# Mutating a nanobody against an anti-sigma factor antagonist

The target is an anti-sigma factor antagonist from an Actinomycetes bacterium.

Target sequence: MELQRQDFDQQPRSASRPGSGVEQFHLVGMNGTRVVVATGEIDIASSPGLWVALSEAIAAGQGEVIVDLSGVTFIDSQGLNVLLRAYKALSPEGRELCLRSPRPQARKALEVSGVASVLRMDG

Starting nanobody, numbered sequentially along the chain: QVQLQESGGGLVQPGGSLRLSCAASGDVSSILIMGWYRQSPGKQRELVATILDDGKINHVYSVKGRFTISRENAKNAWYLQMNSLKPEDTGVYYCHAFQKNGAQSWGQGTQVTVSS

Folding the sequences together gives this model.
């Protein structure tokens, strides 16, 4: 069995709820560049909240959008899909999505899925 | 779900060329990223090249200029044209699909051997 998403496609029972935004995903930054700061686990339960924050970041600026992953302990394929969705929203405008400081689990998930080949990664 | 089948591997001399094919069936319209990966003897599987559904292509540094990923929509097929092959390119080559719903699929692999 080769590379399957099984190892990072878990549904944690205590995952943070999406929608409130401030505690798990929040937008900072100015001057056309926006940073979405993410913390905790990004899975099917929290991924909608990540998309709301990314949508706001995309609408709020005209430059690159940065996702700070330094606080992210886990990301599954649903979270990866949201990152790709943001990339596809930005790409026609010549804007980039940049991932900052992924921890080892998130880095492996991004690399195994091929998503890392699409997005710029810092740290 | 998507099913992938690789073909086109074989034995080739250094400096030679091969064209790998990846035939896809099932929910092919859902594929966002198609990639070629390889696993060399004694090493972990590594990315070689990707192509997105909008046509954007990325190659890893070690194969840039020698390998070309492409897609033939009419046949639901993806290709890896490999030129100027080196012994270091020897390994099992896999195609991989990342789908809109987050699902991922792998082919069974095709062996490429570059040897004099």

All structures and binding effects described here come from computer predictions, not measurements.

## F98→Q

Mutating the nanobody's F98 to glutamine is predicted to be strongly deleterious. In the starting design, this CDR3 ring rests against target residues L80, N81, L84, S113 and V115. The variant cannot be placed reliably on the target, probably because a polar amide is a poor substitute on this partly hydrophobic surface.

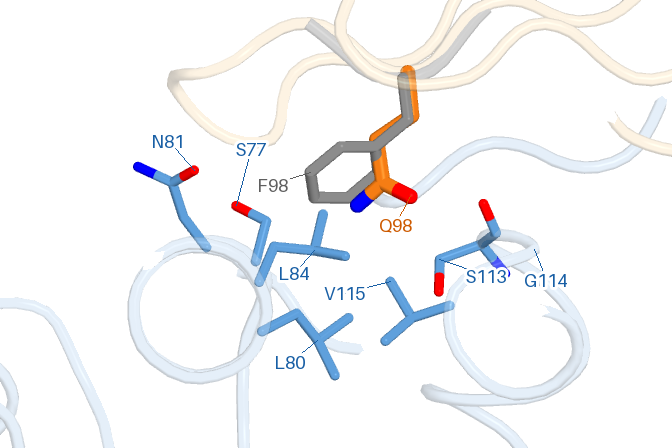
F98→Q overlaid on the earlier pose, with the old side chain gray, the new one orange, and target residues including L80, L84 and V115 blue. Each close-up shows one of several predicted models, with close polar atoms joined by dashes; the discussion ignores those that don't recur across predictions.

## I33→L and N58→T

Together, I33→L in CDR1 and N58→T in CDR2 rank higher, making this variant the current lead. Position 33 keeps the target's V115 and V118 and trades L84 for G114. Threonine 58 preserves asparagine's hydrogen bond to the backbone of target S117, while the binder's L52 loses contact with target V118. Neither mutation can be credited alone.

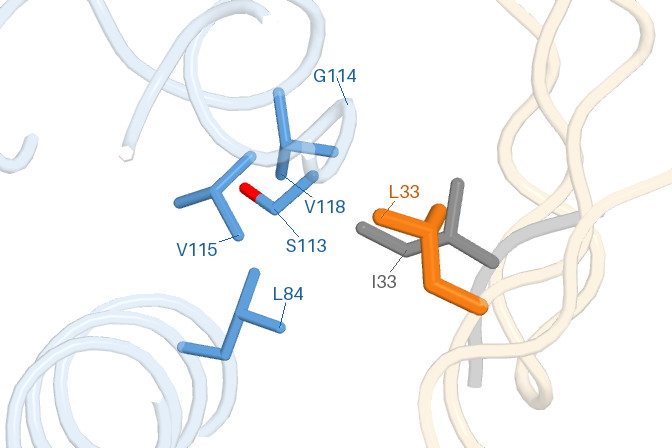
I33→L beside target L84, G114, V115 and V118.

## L32→D and F98→L

Combining L32→D with F98→L is predicted to destabilize the complex severely. In the current lead, CDR1's L32 lies against target L84 and K88, and F98 also covers L84. No dependable binding mode emerges for the variant. Placing a charge beside a leucine and removing a ring could each be costly.

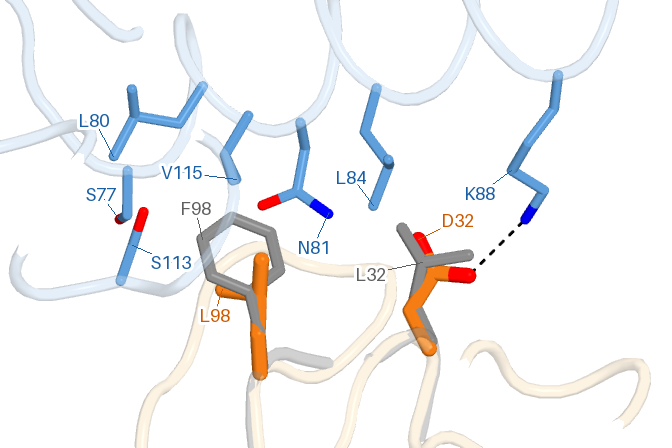
L32→D and F98→L, with target L80, N81, L84 and K88.

## F98→L

On its own, F98→L also ranks far lower. The ring's contacts with target S77, L80, N81, L84 and S113 give way to an uncertain placement of the nanobody. Leucine is hydrophobic too, so the site seems to need phenylalanine's size or flat face as well.

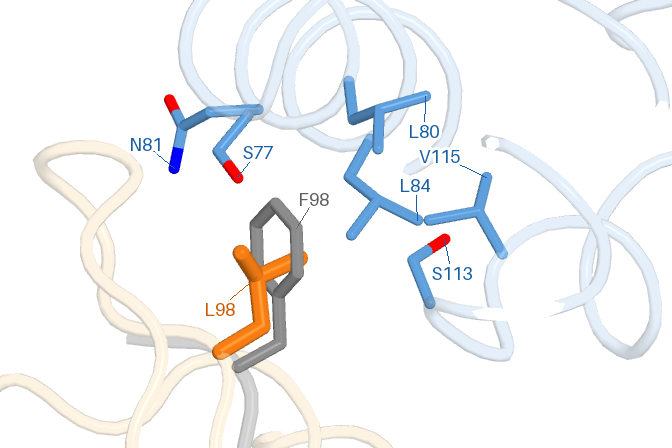
F98→L among target S77, L80, N81, L84 and S113.

## K56→V

With K56→V in CDR2, the modelled interaction gets much weaker. The lysine lies against target Y87 and V118, whereas the valine variant finds no convincing fit. Lysine has a long hydrocarbon stem beneath its charge, and a short, branched side chain may lack the reach to replace it.

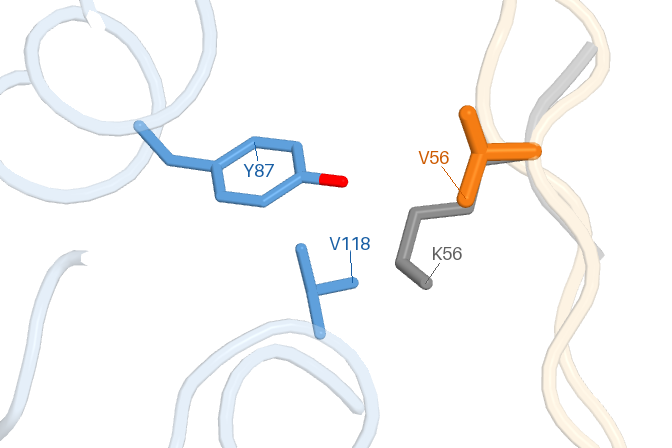
K56→V next to target Y87 and V118.

## N101→G

The CDR3 mutation N101→G is computed to be favorable and joins the current lead. The backbone at 101 keeps its hydrogen bond to target Q78 and takes over the bond to target N81 from the binder's K100. Glycine allows backbone angles that other residues resist, which may let the loop settle with less strain.

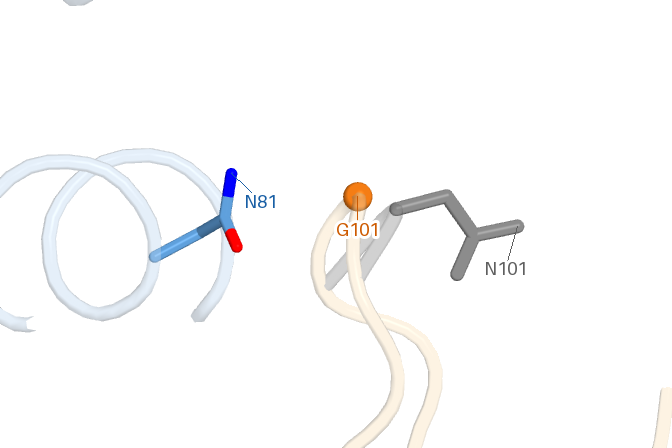
N101→G near target N81.

## T58→H and G101→N

Pairing T58→H with G101→N ranks lower than the current lead. Histidine still touches target S117 but loses the hydrogen bond to its backbone, and the bond to target N81 shifts back to the binder's K100. Undoing the favorable glycine could explain the drop, so histidine's own effect is unclear.

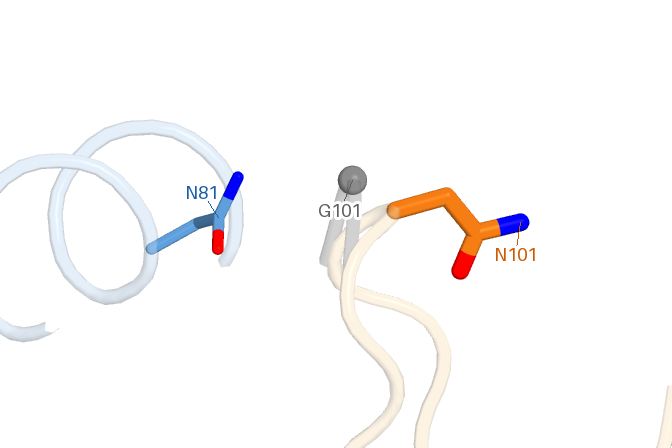
G101→N near target N81.

## G102→A

Adding a methyl group through G102→A is predicted to be deleterious. Alanine keeps the backbone hydrogen bond to target S77 and adds packing against S77 and Q78, but the neighboring binder residue G101 loses its bond to target N81. The added contact may come at the expense of the loop's shape.

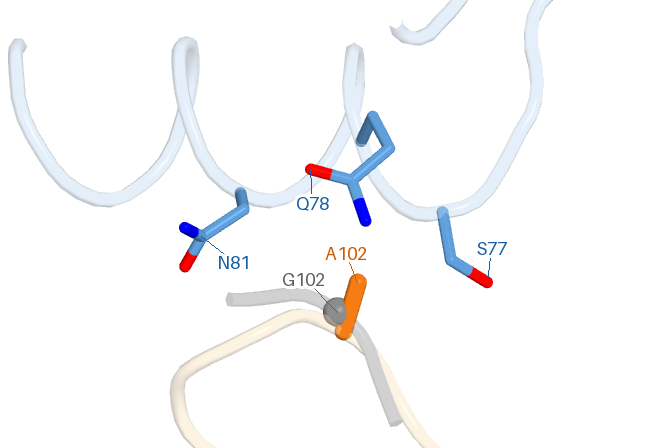
G102→A with target S77, Q78 and N81.

## K100→D

Reversing a CDR3 charge with K100→D is predicted to be beneficial, and the mutation is carried forward. Both residues only graze target N81 in this comparison, so direct contacts do not explain the gain.

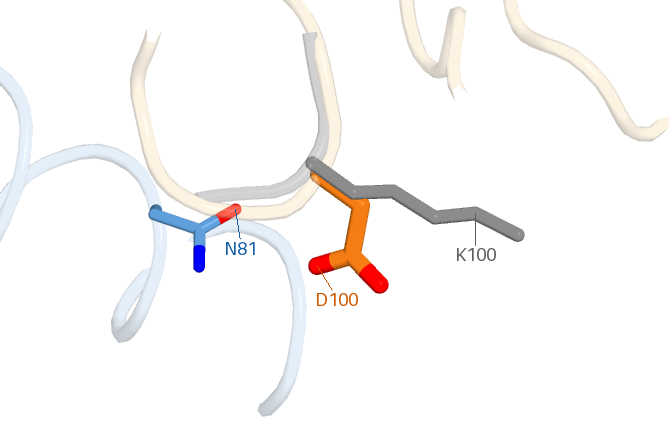
K100→D beside target N81.

## T50→L

The modelled interaction weakens with T50→L in CDR2. Threonine's hydrogen bond to target S117 is replaced by leucine's contact with G114. The binder's L33 also shifts from target G114 to L84, and its K56 leaves target Y87. A small polar residue probably suits this spot because it pairs with the serine without crowding its neighbors.

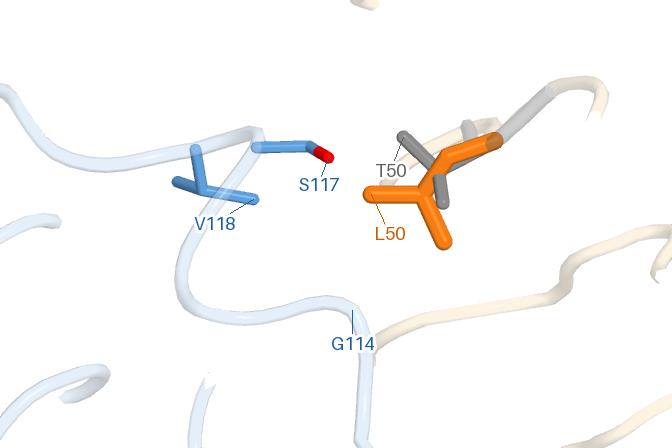
T50→L with target G114, S117 and V118.

## L52→F

L52→F in CDR2 is predicted to stabilize the complex and becomes part of the current lead. Leucine touches target Y87 and V118, and phenylalanine extends that footprint to L84 and K88. Nearby, the binder's D54 gains hydrogen bonds to target Y87 and S91, while its K56 loses contact with Y87. The benefit could come from the wider packing, the new polar contacts, or both.

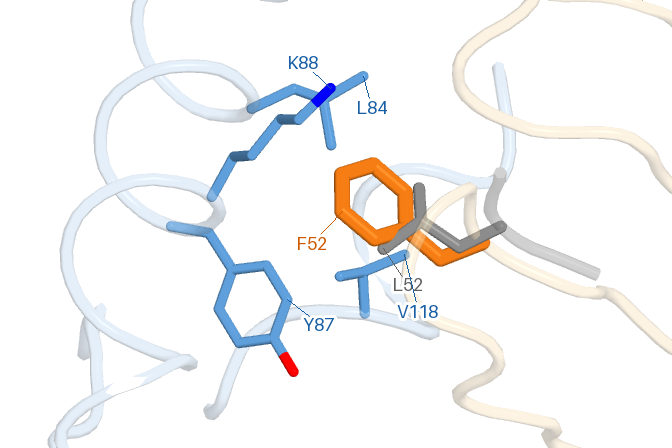
L52→F among target L84, Y87, K88 and V118.

## Q99→E

Q99→E is predicted to be neutral and is not kept. Glutamine and glutamate alike make only glancing contact with target N81, so the added charge in CDR3 probably has little to act on.

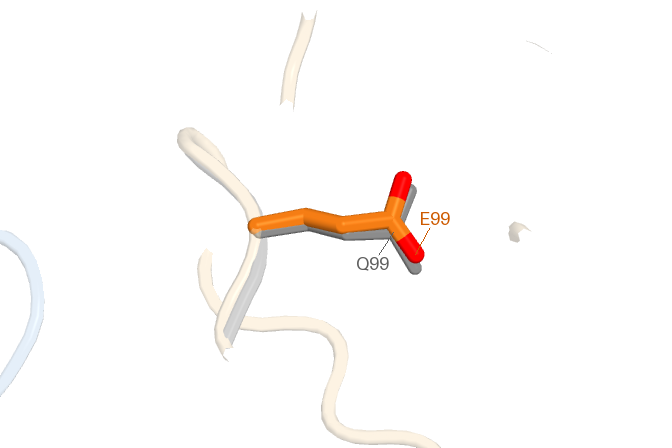
Q99→E, with no target residue close enough to be drawn.

## H96→T

The CDR3 mutation H96→T is computed to be unfavorable. Histidine leans on target S113, while the shorter threonine makes no lasting contact. The binder's Q104 picks up S113, and its framework residue Y37 swaps a hydrogen bond from the backbone of target S113 to that of E111. These adjustments apparently fail to make up for the ring.

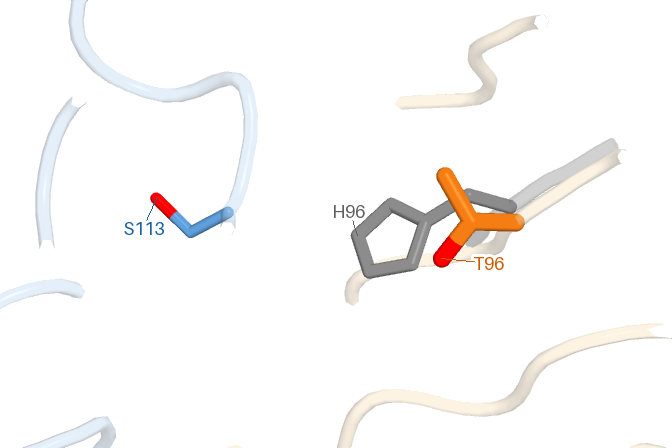
H96→T beside target S113.

## F52→T

F52→T ranks about level with the current lead, which keeps its phenylalanine. Threonine retains target V118 but gives up L84, Y87 and K88. Among other shifts, the binder's L32 now meets target K88, and its D54 and K56 rest against target Y87. Neighbors seem able to compensate, which suggests that a ring at 52 is not essential.

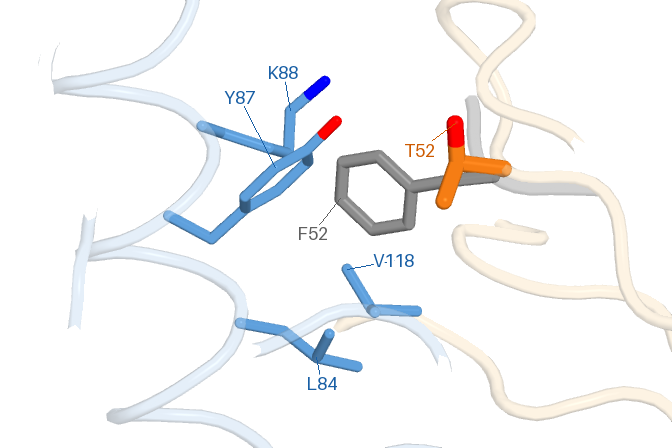
F52→T among target L84, Y87, K88 and V118.

## D53→W and K56→L

The CDR2 pair D53→W and K56→L is predicted to be highly deleterious. Tryptophan touches target K88 but cannot form aspartate's salt bridge to it. Leucine keeps target V118 and adds Y87, yet the binder's D54 loses its hydrogen bond to Y87 and its L33 loses V118. The missing charge pair is a plausible cause, though the mutations are not separated here.

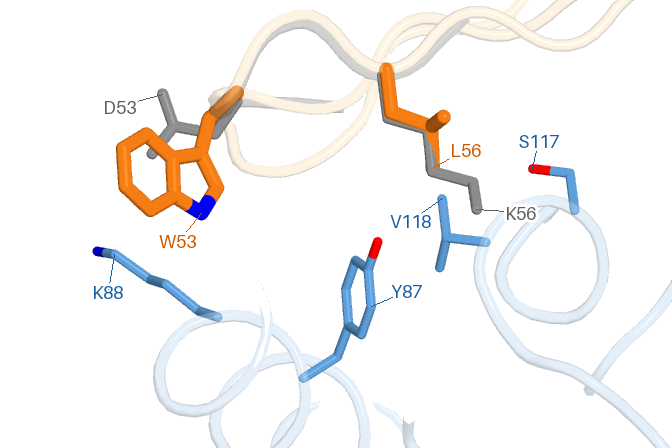
D53→W and K56→L, with target Y87, K88, S117 and V118.

## G101→T

G101→T makes the modelled interaction far weaker. The backbone still bonds to target Q78 but lets go of N81. The binder's D100, whose side chain bonds to N81 in the current lead, now uses its backbone instead, and its D54 loses target S91. As with asparagine, a side chain here may restrict the loop, and threonine's branching could make that worse.

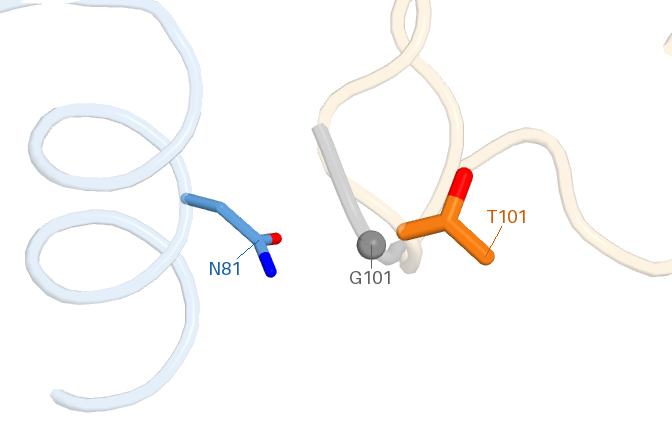
G101→T near target N81.

## V28→I and D54→T

Combining V28→I with D54→T is computed to be neutral, and neither is carried forward. Position 28 in CDR1 has no persistent target contact with either side chain. At 54, hydrogen bonds to target Y87 and S91 give way to a light brush against K88 and S91. Those bonds may be dispensable, unless the isoleucine offsets their loss.

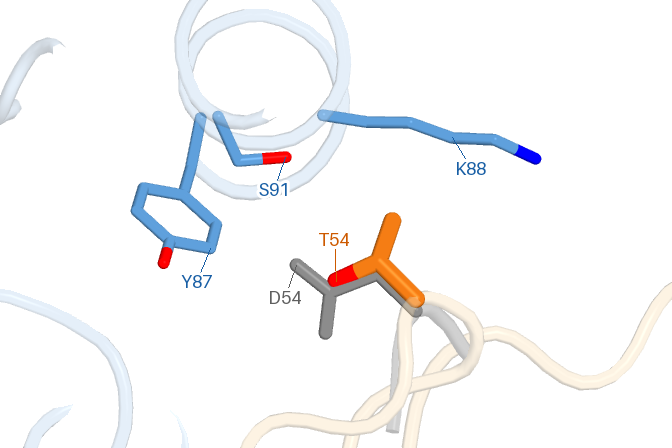
D54→T with target Y87, K88 and S91.

## D53→S and F98→L

The variant carrying D53→S and F98→L ranks far lower. It removes both the salt bridge to target K88 and the ring spanning target L80, L84 and V115, and its binding mode is uncertain. F98→L alone is already strongly unfavorable, so this says little about serine at 53.

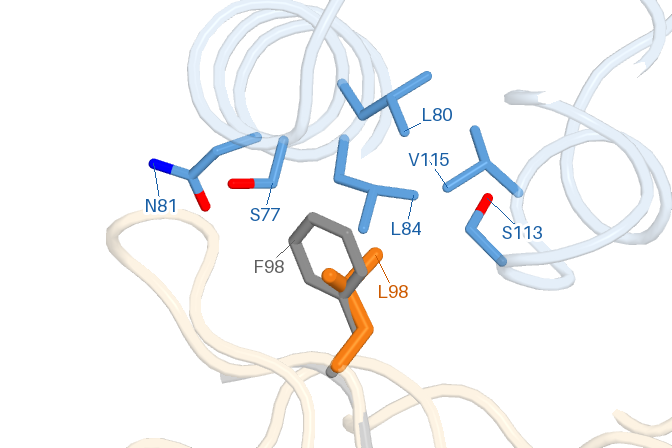
F98→L overlaid on the earlier pose, with target L80, N81, L84 and V115.

## The final design

The best design carries I33→L, L52→F, N58→T, K100→D and N101→G. It ranks far higher than the starting nanobody, and its interface is predicted with confidence.

Final sequence: QVQLQESGGGLVQPGGSLRLSCAASGDVSSILLMGWYRQSPGKQRELVATIFDDGKITHVYSVKGRFTISRENAKNAWYLQMNSLKPEDTGVYYCHAFQDGGAQSWGQGTQVTVSS

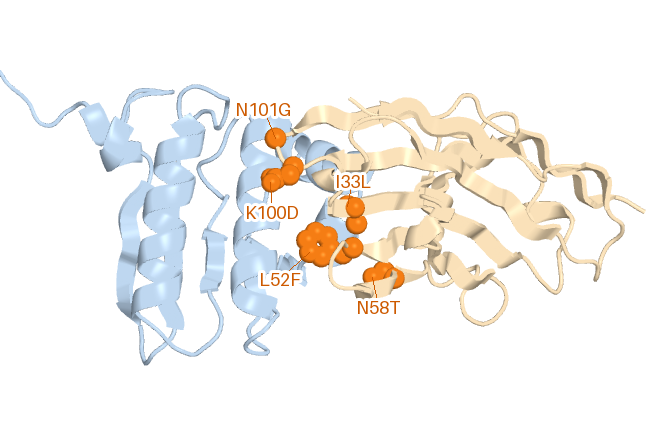
The final complex, with the target pale blue, the binder pale orange, and side chains that differ from the start as orange spheres.

## What this target wants from a binder

On this mostly helical site, the predictions most clearly favor phenylalanine at binder position 98, covering the patch around target L80, L84 and V115. They also favor glycines at 101 and 102, whose backbones bond to target S77, Q78 and N81, and aspartate over lysine at 100.

Around target residues 112 to 118, the preferred binder uses H96 and L33 for packing, with Y37, T50 and T58 supplying hydrogen bonds. Near target Y87 and K88, it has a long lysine at 56 and an aspartate at 53, although that salt bridge is never tested alone. Phenylalanine and threonine do about equally well at 52, and positions 28, 54 and 99 appear tolerant.

The predictions argue against replacing F98 with leucine or glutamine, adding side chains at 101 or 102, shortening H96 or K56, and putting a bulky hydrophobic residue at 50. Extra packing is a poor bargain here when it displaces existing polar contacts.